# Fitting a helical minibinder to arsenate reductase

A lone cysteine sits in a loop of our target, an arsenate reductase from Gammaproteobacteria, on a surface rich in arginines and threonines. Every structure here, and every judgment that binding rises, falls or holds steady, is computed rather than measured.

The target: MITLYGIKNCDTVKKARKWLEKNGIDYQFHDFREDGMGNVPLKTWLDKFGWQEVLNRRSTSWRALTDEQKNGMDNDAAFALASETPTLIRRPVTTSGDTTHFGFKEAEFTQLAG

The starting binder, 83 residues long: SRADALILQGLLSPDFKEGAAILEEAIKVALGEGATASEIMDAFVRNAQAVKRHFRLSRKERRRLEDLQDAFDAMMDDVMDNQ

Predicted starting complex, target first:
Amino acid sequence: MITLYGIKNCDTVKKARKWLEKNGIDYQFHDFREDGMGNVPLKTWLDKFGWQEVLNRRSTSWRALTDEQKNGMDNDAAFALASETPTLIRRPVTTSGDTTHFGFKEAEFTQLAG
Amino acid sequence: SRADALILQGLLSPDFKEGAAILEEAIKVALGEGATASEIMDAFVRNAQAVKRHFRLSRKERRRLEDLQDAFDAMMDDVMDNQ
């Protein structure tokens, strides 16, 4: 089962969905805002990959954090902040079995085909 | 500044497509005036925070602001990647 997490209006999420559909790959979509954060395995991602991989530090959402928030960042703080503000999360997140990918890279998605 | 005014105008637009177009123009104006990507990002954050602080936004308006923020991030990714 392939699950794509993101926000439906986000350009990279739209690209990933179009790519999967074009290649006939079945997937489920989970929208952080419309479907909520309660069933998102965010703590699993943070435990496995760390907040540096999960959070998008190039985003304006990251830039809006205070210096105290940035300097004190750890997995627990990231869980709280991203649960409240999911635009902090690198998007899309694609899960397939035990594998997890952040962002849209066509080469990585090609591994899903077949 | 002119870029700041355009950013604010884009953020206050009631229509996403219009707001996104205004934000794109704001970026072009700022770049033409010699602003760095970092300065443009800071201006966006400052204006977005001002809007949230001074206006009571409905759920629909907050979602539109978040969508504009994501659009702005995508435009700025292009700027930073093509420097």

The binder docks through its third and fourth helices. Its M41, F44, V45 and F72 gather around target T60, to which its Q69 and D73 hydrogen-bond. Acidic binder side chains pair with target R33, R58, R63 and R91.

## The arginine rim and target T60

How would you classify R63->L with D70->Q: enhancing, neutral or detrimental? Enhancing, by prediction. Binder R63 makes a backbone hydrogen bond with target R33 but brings like charges together, whereas leucine simply rests against it. Binder Q70 trades a salt bridge with target R91 for a hydrogen bond and reaches target I7 and T87, while binder E66 also gains contact with T87. Less repulsion and more packing may both help, and both substitutions are carried forward.

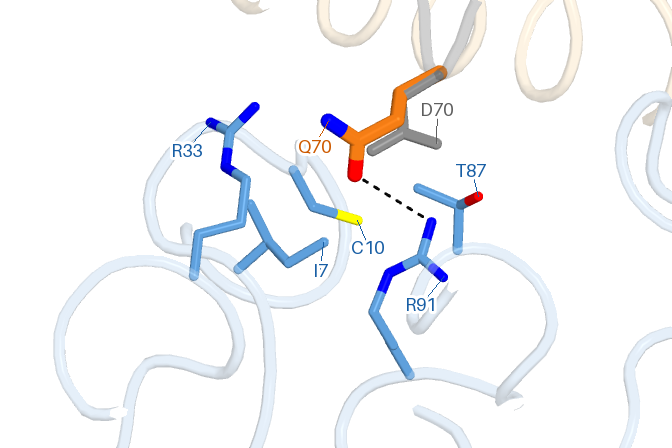
D70->Q, with the old side chain in gray, the new one in orange, and target I7, C10, R33, T87 and R91 in blue. Only one of the repeated predictions is pictured each time, with dashes for its possible hydrogen bonds; a bond that most other predictions lack is treated as absent in the text.

Rank M41->E with M80->E against the best design so far: which binds more strongly? The existing design, by a wide predicted margin. The glutamates form salt bridges with target R63 and R58, but position 41 lets go of target S59 and T60, and binder S38, D77 and D81 lose bonds to those same arginines. The new charge pairs apparently cannot repay what they displace.

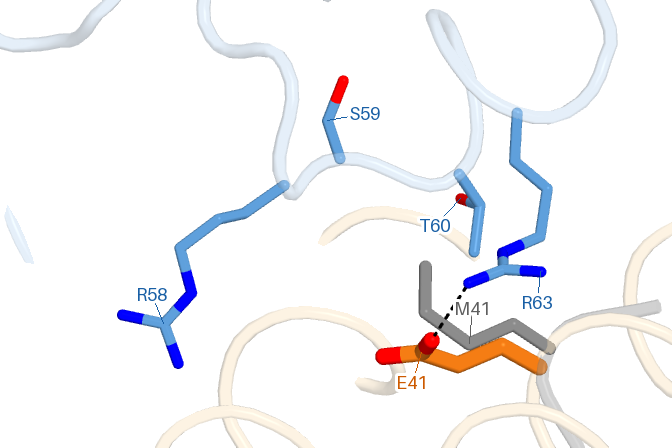
M41->E beside target R58, S59, T60 and R63.

Before D42->Q with D73->N goes on the order sheet, does it hurt binding? Yes, predicted binding suffers badly. Binder D42 normally pairs with target R63, while D73 hydrogen-bonds to both the backbone and side chain of target T60. Neutral amides may hold these partners less well, but the candidate cannot be placed reliably, so its contacts are unknown.

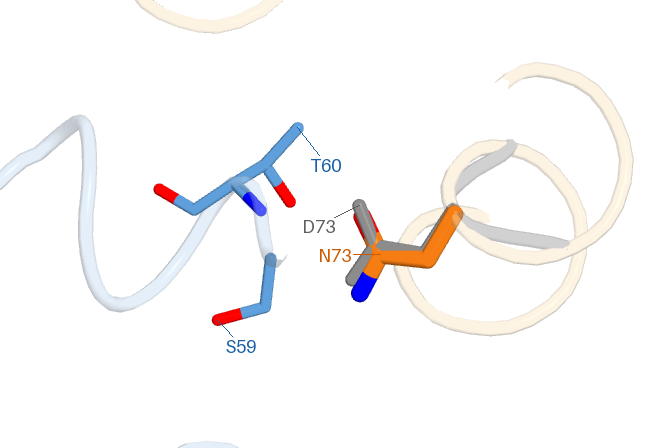
D73->N near target S59 and T60, with the candidate laid onto the earlier design's pose.

What's the verdict on M41->E with Q69->E? Unfavourable, with much weaker binding expected. Binder M41 and Q69 both contact target T60, and no trustworthy docking emerges once they are replaced. Burying extra negative charge around an uncharged threonine is a plausible cost.

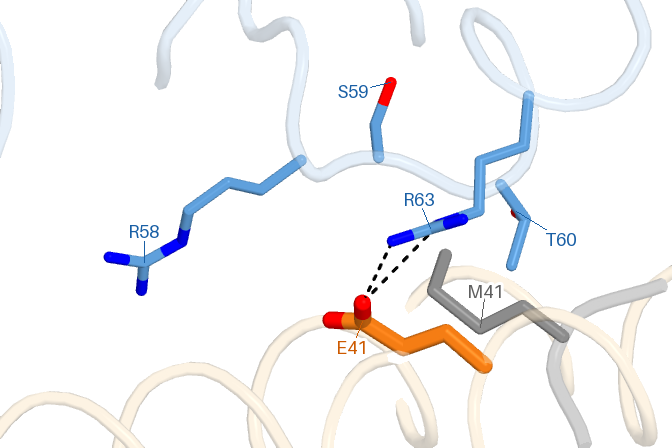
M41->E shown with target R58, S59, T60 and R63.

## Around the cysteine loop and along the binder's third helix

Could L63->P with Q70->R boost affinity? No, it is predicted to reduce it sharply. Binder L63 lies against target R33 and Q70 bonds to target R91, but the candidate's placement is uncertain. Proline may disturb the binder's fourth helix, and arginine may repel R91.

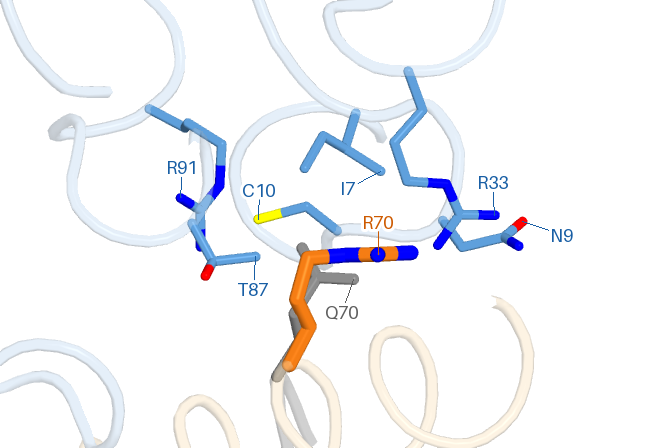
Q70->R among target I7, N9, C10, R33, T87 and R91.

Is Q70->I with M80->I enhancing, neutral or detrimental? The computed effect is enhancing. Binder I70 gives up the hydrogen bond to target R91, keeps target I7 and T87, and adds the cysteine, C10. Binder I80 leans on target R58 as methionine does. The patch around position 70 seems to suit a compact hydrophobic group, though either substitution could contribute. Both are kept.

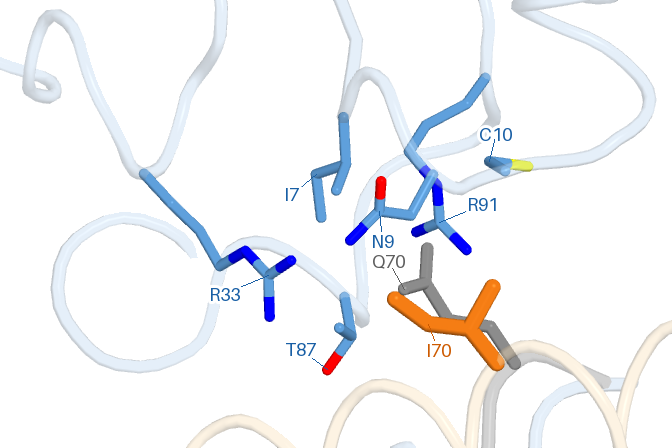
Q70->I among target I7, N9, C10, R33, T87 and R91.

Which binds more strongly, a candidate with D42->Y and D67->K or the best design so far? The latter is modelled as far stronger. Binder Y42 touches target R63 and hydrogen-bonds to target K70, and binder K67 still meets target N9. However, the salt bridges to target R63 and R33 disappear, as does the hydrogen bond to N9. A lysine near R33 probably compounds these losses.

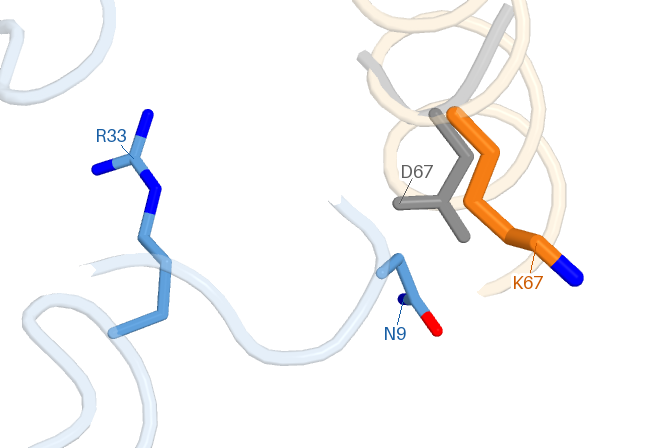
D67->K beside target N9 and R33.

Before we order V45->T with D81->Y, should we expect harm? Yes, computed binding falls steeply. Binder T45 keeps target R63 and A64 but loses T60, as does binder M41. Binder Y81 only grazes target R58, where aspartate makes a salt bridge. Looser packing around T60 and a missing charge pair could each matter.

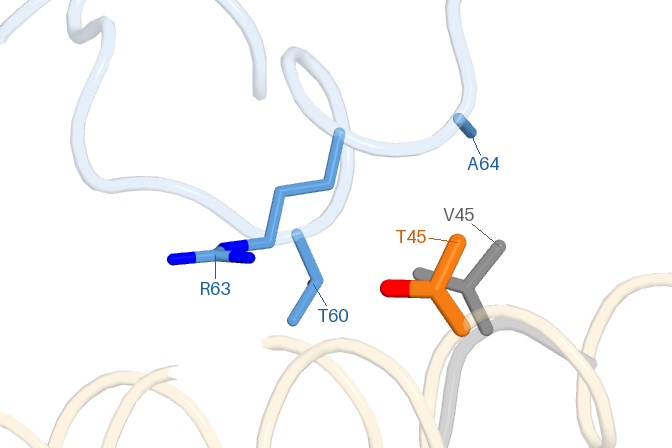
V45->T beside target T60, R63 and A64.

And the verdict on S38->W with I70->Y? Strongly unfavourable for predicted binding. Tryptophan lies against target R63 without serine's hydrogen bonds. Tyrosine touches target I7, T87 and R91 but leaves C10, and binder E66 slips off T87. The rings may be too bulky for these positions.

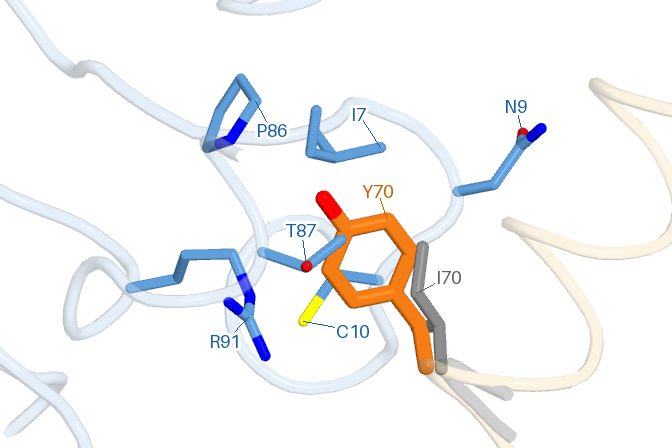
I70->Y among target I7, N9, C10, P86, T87 and R91.

Could A48->Y with A74->L strengthen binding? Yes, the prediction is that it does. Binder A74 scarcely reaches target D11, whereas the longer leucine settles against it, plausibly extending the packing near the cysteine. Position 48 has no lasting target contact before or after, so contacts cannot explain any part it plays. Both substitutions join the best design so far.

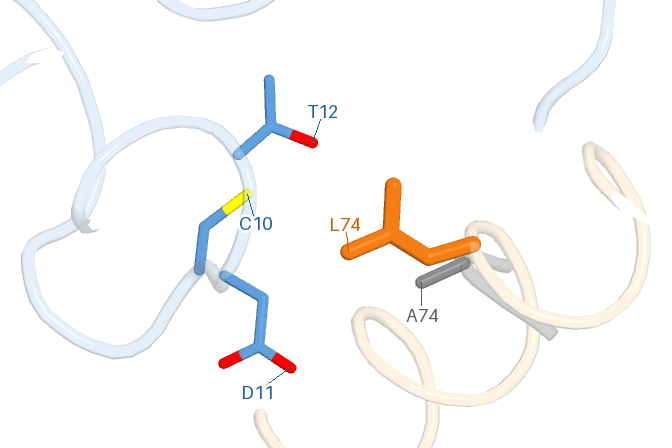
A74->L beside target C10, D11 and T12.

## Across the site, from target T60 to R33

Where do D42->Q and D73->G together belong: enhancing, neutral or detrimental? Severely detrimental, by prediction. Glutamine cannot make the salt bridge to target R63, and glycine has no side chain to offer target S59 and T60 and may loosen the helix. With no dependable bound arrangement to inspect, these explanations remain inferences.

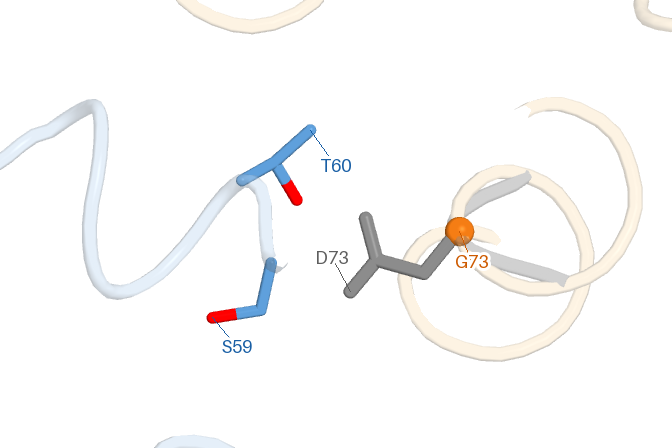
D73->G near target S59 and T60, with the candidate laid onto the earlier design's pose.

Set F44->I with E66->A against the best design so far: which holds tighter? The existing design is expected to bind much more tightly. Binder I44 still touches target T60, but A66 loses the salt bridge to target R33 and the contact with T87. That loss is the visible suspect, although removing the aromatic ring may also cost something.

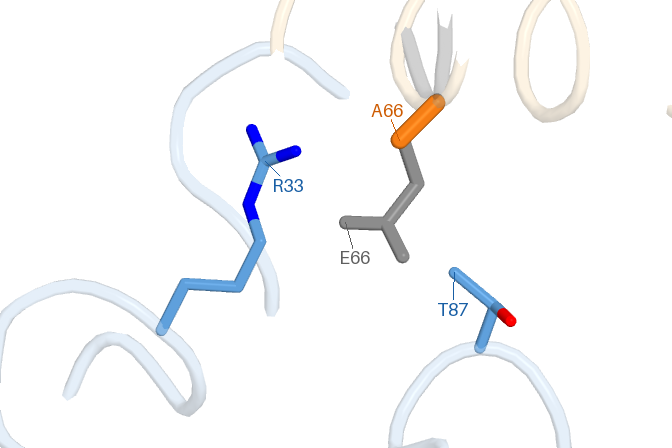
E66->A beside target R33 and T87.

If D42->T with L63->I goes on the order sheet, does binding suffer? No, the predicted effect is essentially neutral. Threonine hydrogen-bonds to target R63 in place of the salt bridge, binder S38 loses its backbone bond to that arginine, and isoleucine preserves the packing against target R33. A charge at position 42 therefore seems dispensable, which casts suspicion on the D73 substitutions that accompany D42->Q. Neither new residue is adopted.

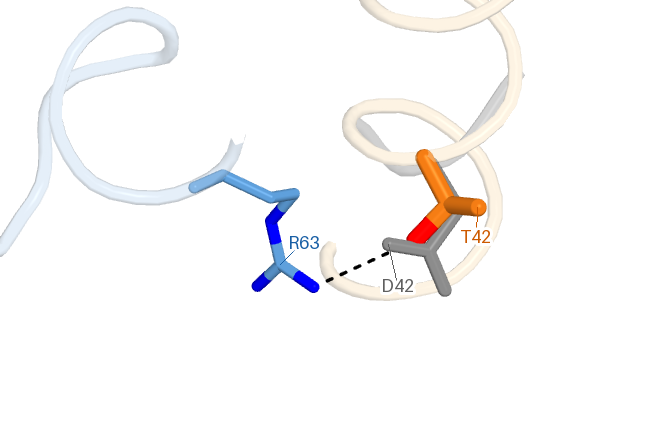
D42->T beside target R63.

What's the verdict on I70->W with D73->N? Unfavourable, with far weaker modelled binding. No credible placement is found. Tryptophan may overfill the space isoleucine occupies among target I7, C10 and T87, and asparagine may weaken the hold on target T60.

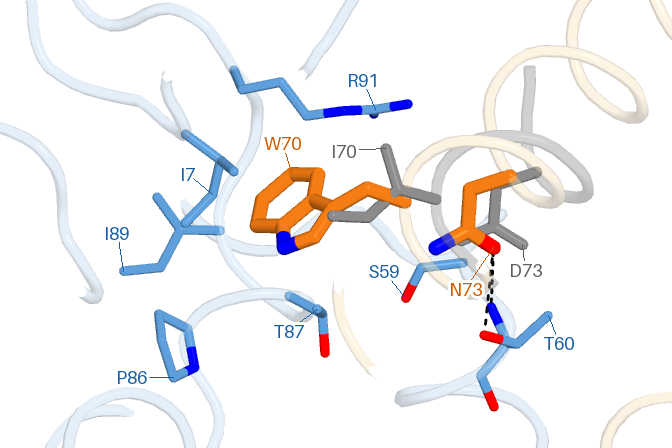
I70->W and D73->N with target I7, S59, T60, P86, T87, I89 and R91.

Might F44->Q with I70->T raise affinity? No, it is expected to lower it. Binder Q44 stays against target T60. Binder T70 keeps target C10 and hydrogen-bonds to R91, but loses I7 and T87. Both positions become more polar, and the added bonding apparently does not make up for the lost hydrophobic contact.

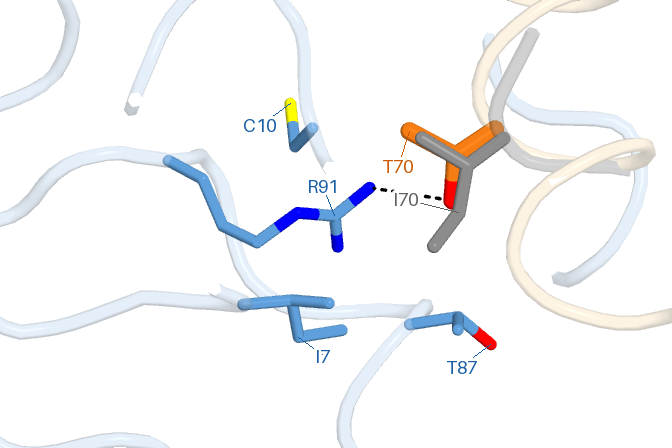
I70->T among target I7, C10, T87 and R91.

How would you classify D67->N with I80->K? Neutral, as computed. Binder N67 replaces the salt bridge to target R33 with a hydrogen bond and still touches target N9, though without bonding to it. Binder K80 lies along target R58 and hydrogen-bonds to its backbone, perhaps offsetting their like charges. The best design so far stays unchanged.

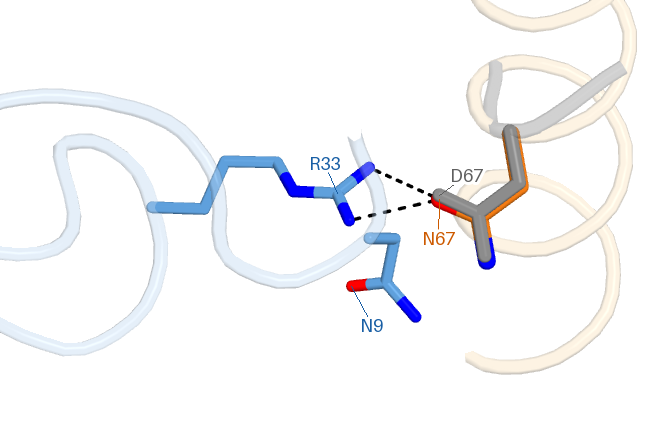
D67->N beside target N9 and R33.

## The whole interface

The best design overall carries A48->Y, R63->L, D70->I, A74->L and M80->I. It is predicted to bind far better than the starting binder, and its interface is modelled with confidence.

Its sequence: SRADALILQGLLSPDFKEGAAILEEAIKVALGEGATASEIMDAFVRNYQAVKRHFRLSRKERLRLEDLQIAFDLMMDDVIDNQ

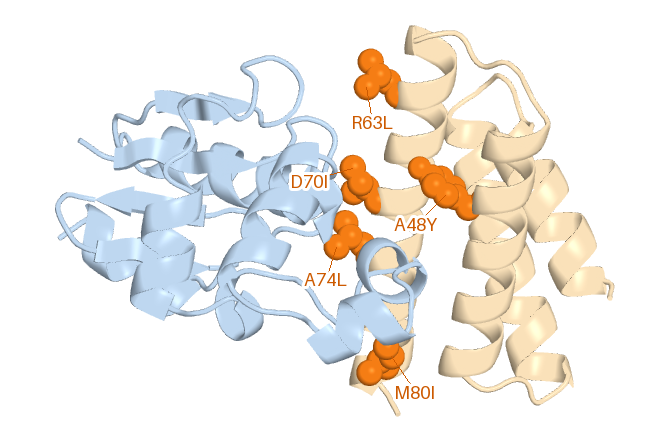
The whole final complex, with the target in pale blue, the binder in pale orange, and side chains that differ from the start as orange spheres.

So what does this target want? Since substitutions come in pairs, each position's preference is an inference. Around target T60, the predictions favour hydrophobic binder residues at 41, 44, 45 and 72, with Q69 and D73 supplying hydrogen bonds. Near target C10, they favour a medium-sized aliphatic side chain at binder position 70 and leucine at 74.

The target's arginines take a mixture of partners. R33 suits an aliphatic residue at binder position 63, glutamate at 66 and an acid or amide at 67. Target R63 suits small hydrogen-bonding residues at binder positions 38 and 42, and R58 suits acids at 77 and 81 with a side chain to lean on at 80.

The predictions argue against glutamate at binder position 41, proline within the fourth helix, aromatic or charged residues at 70, lysine at 67, and giving up D73.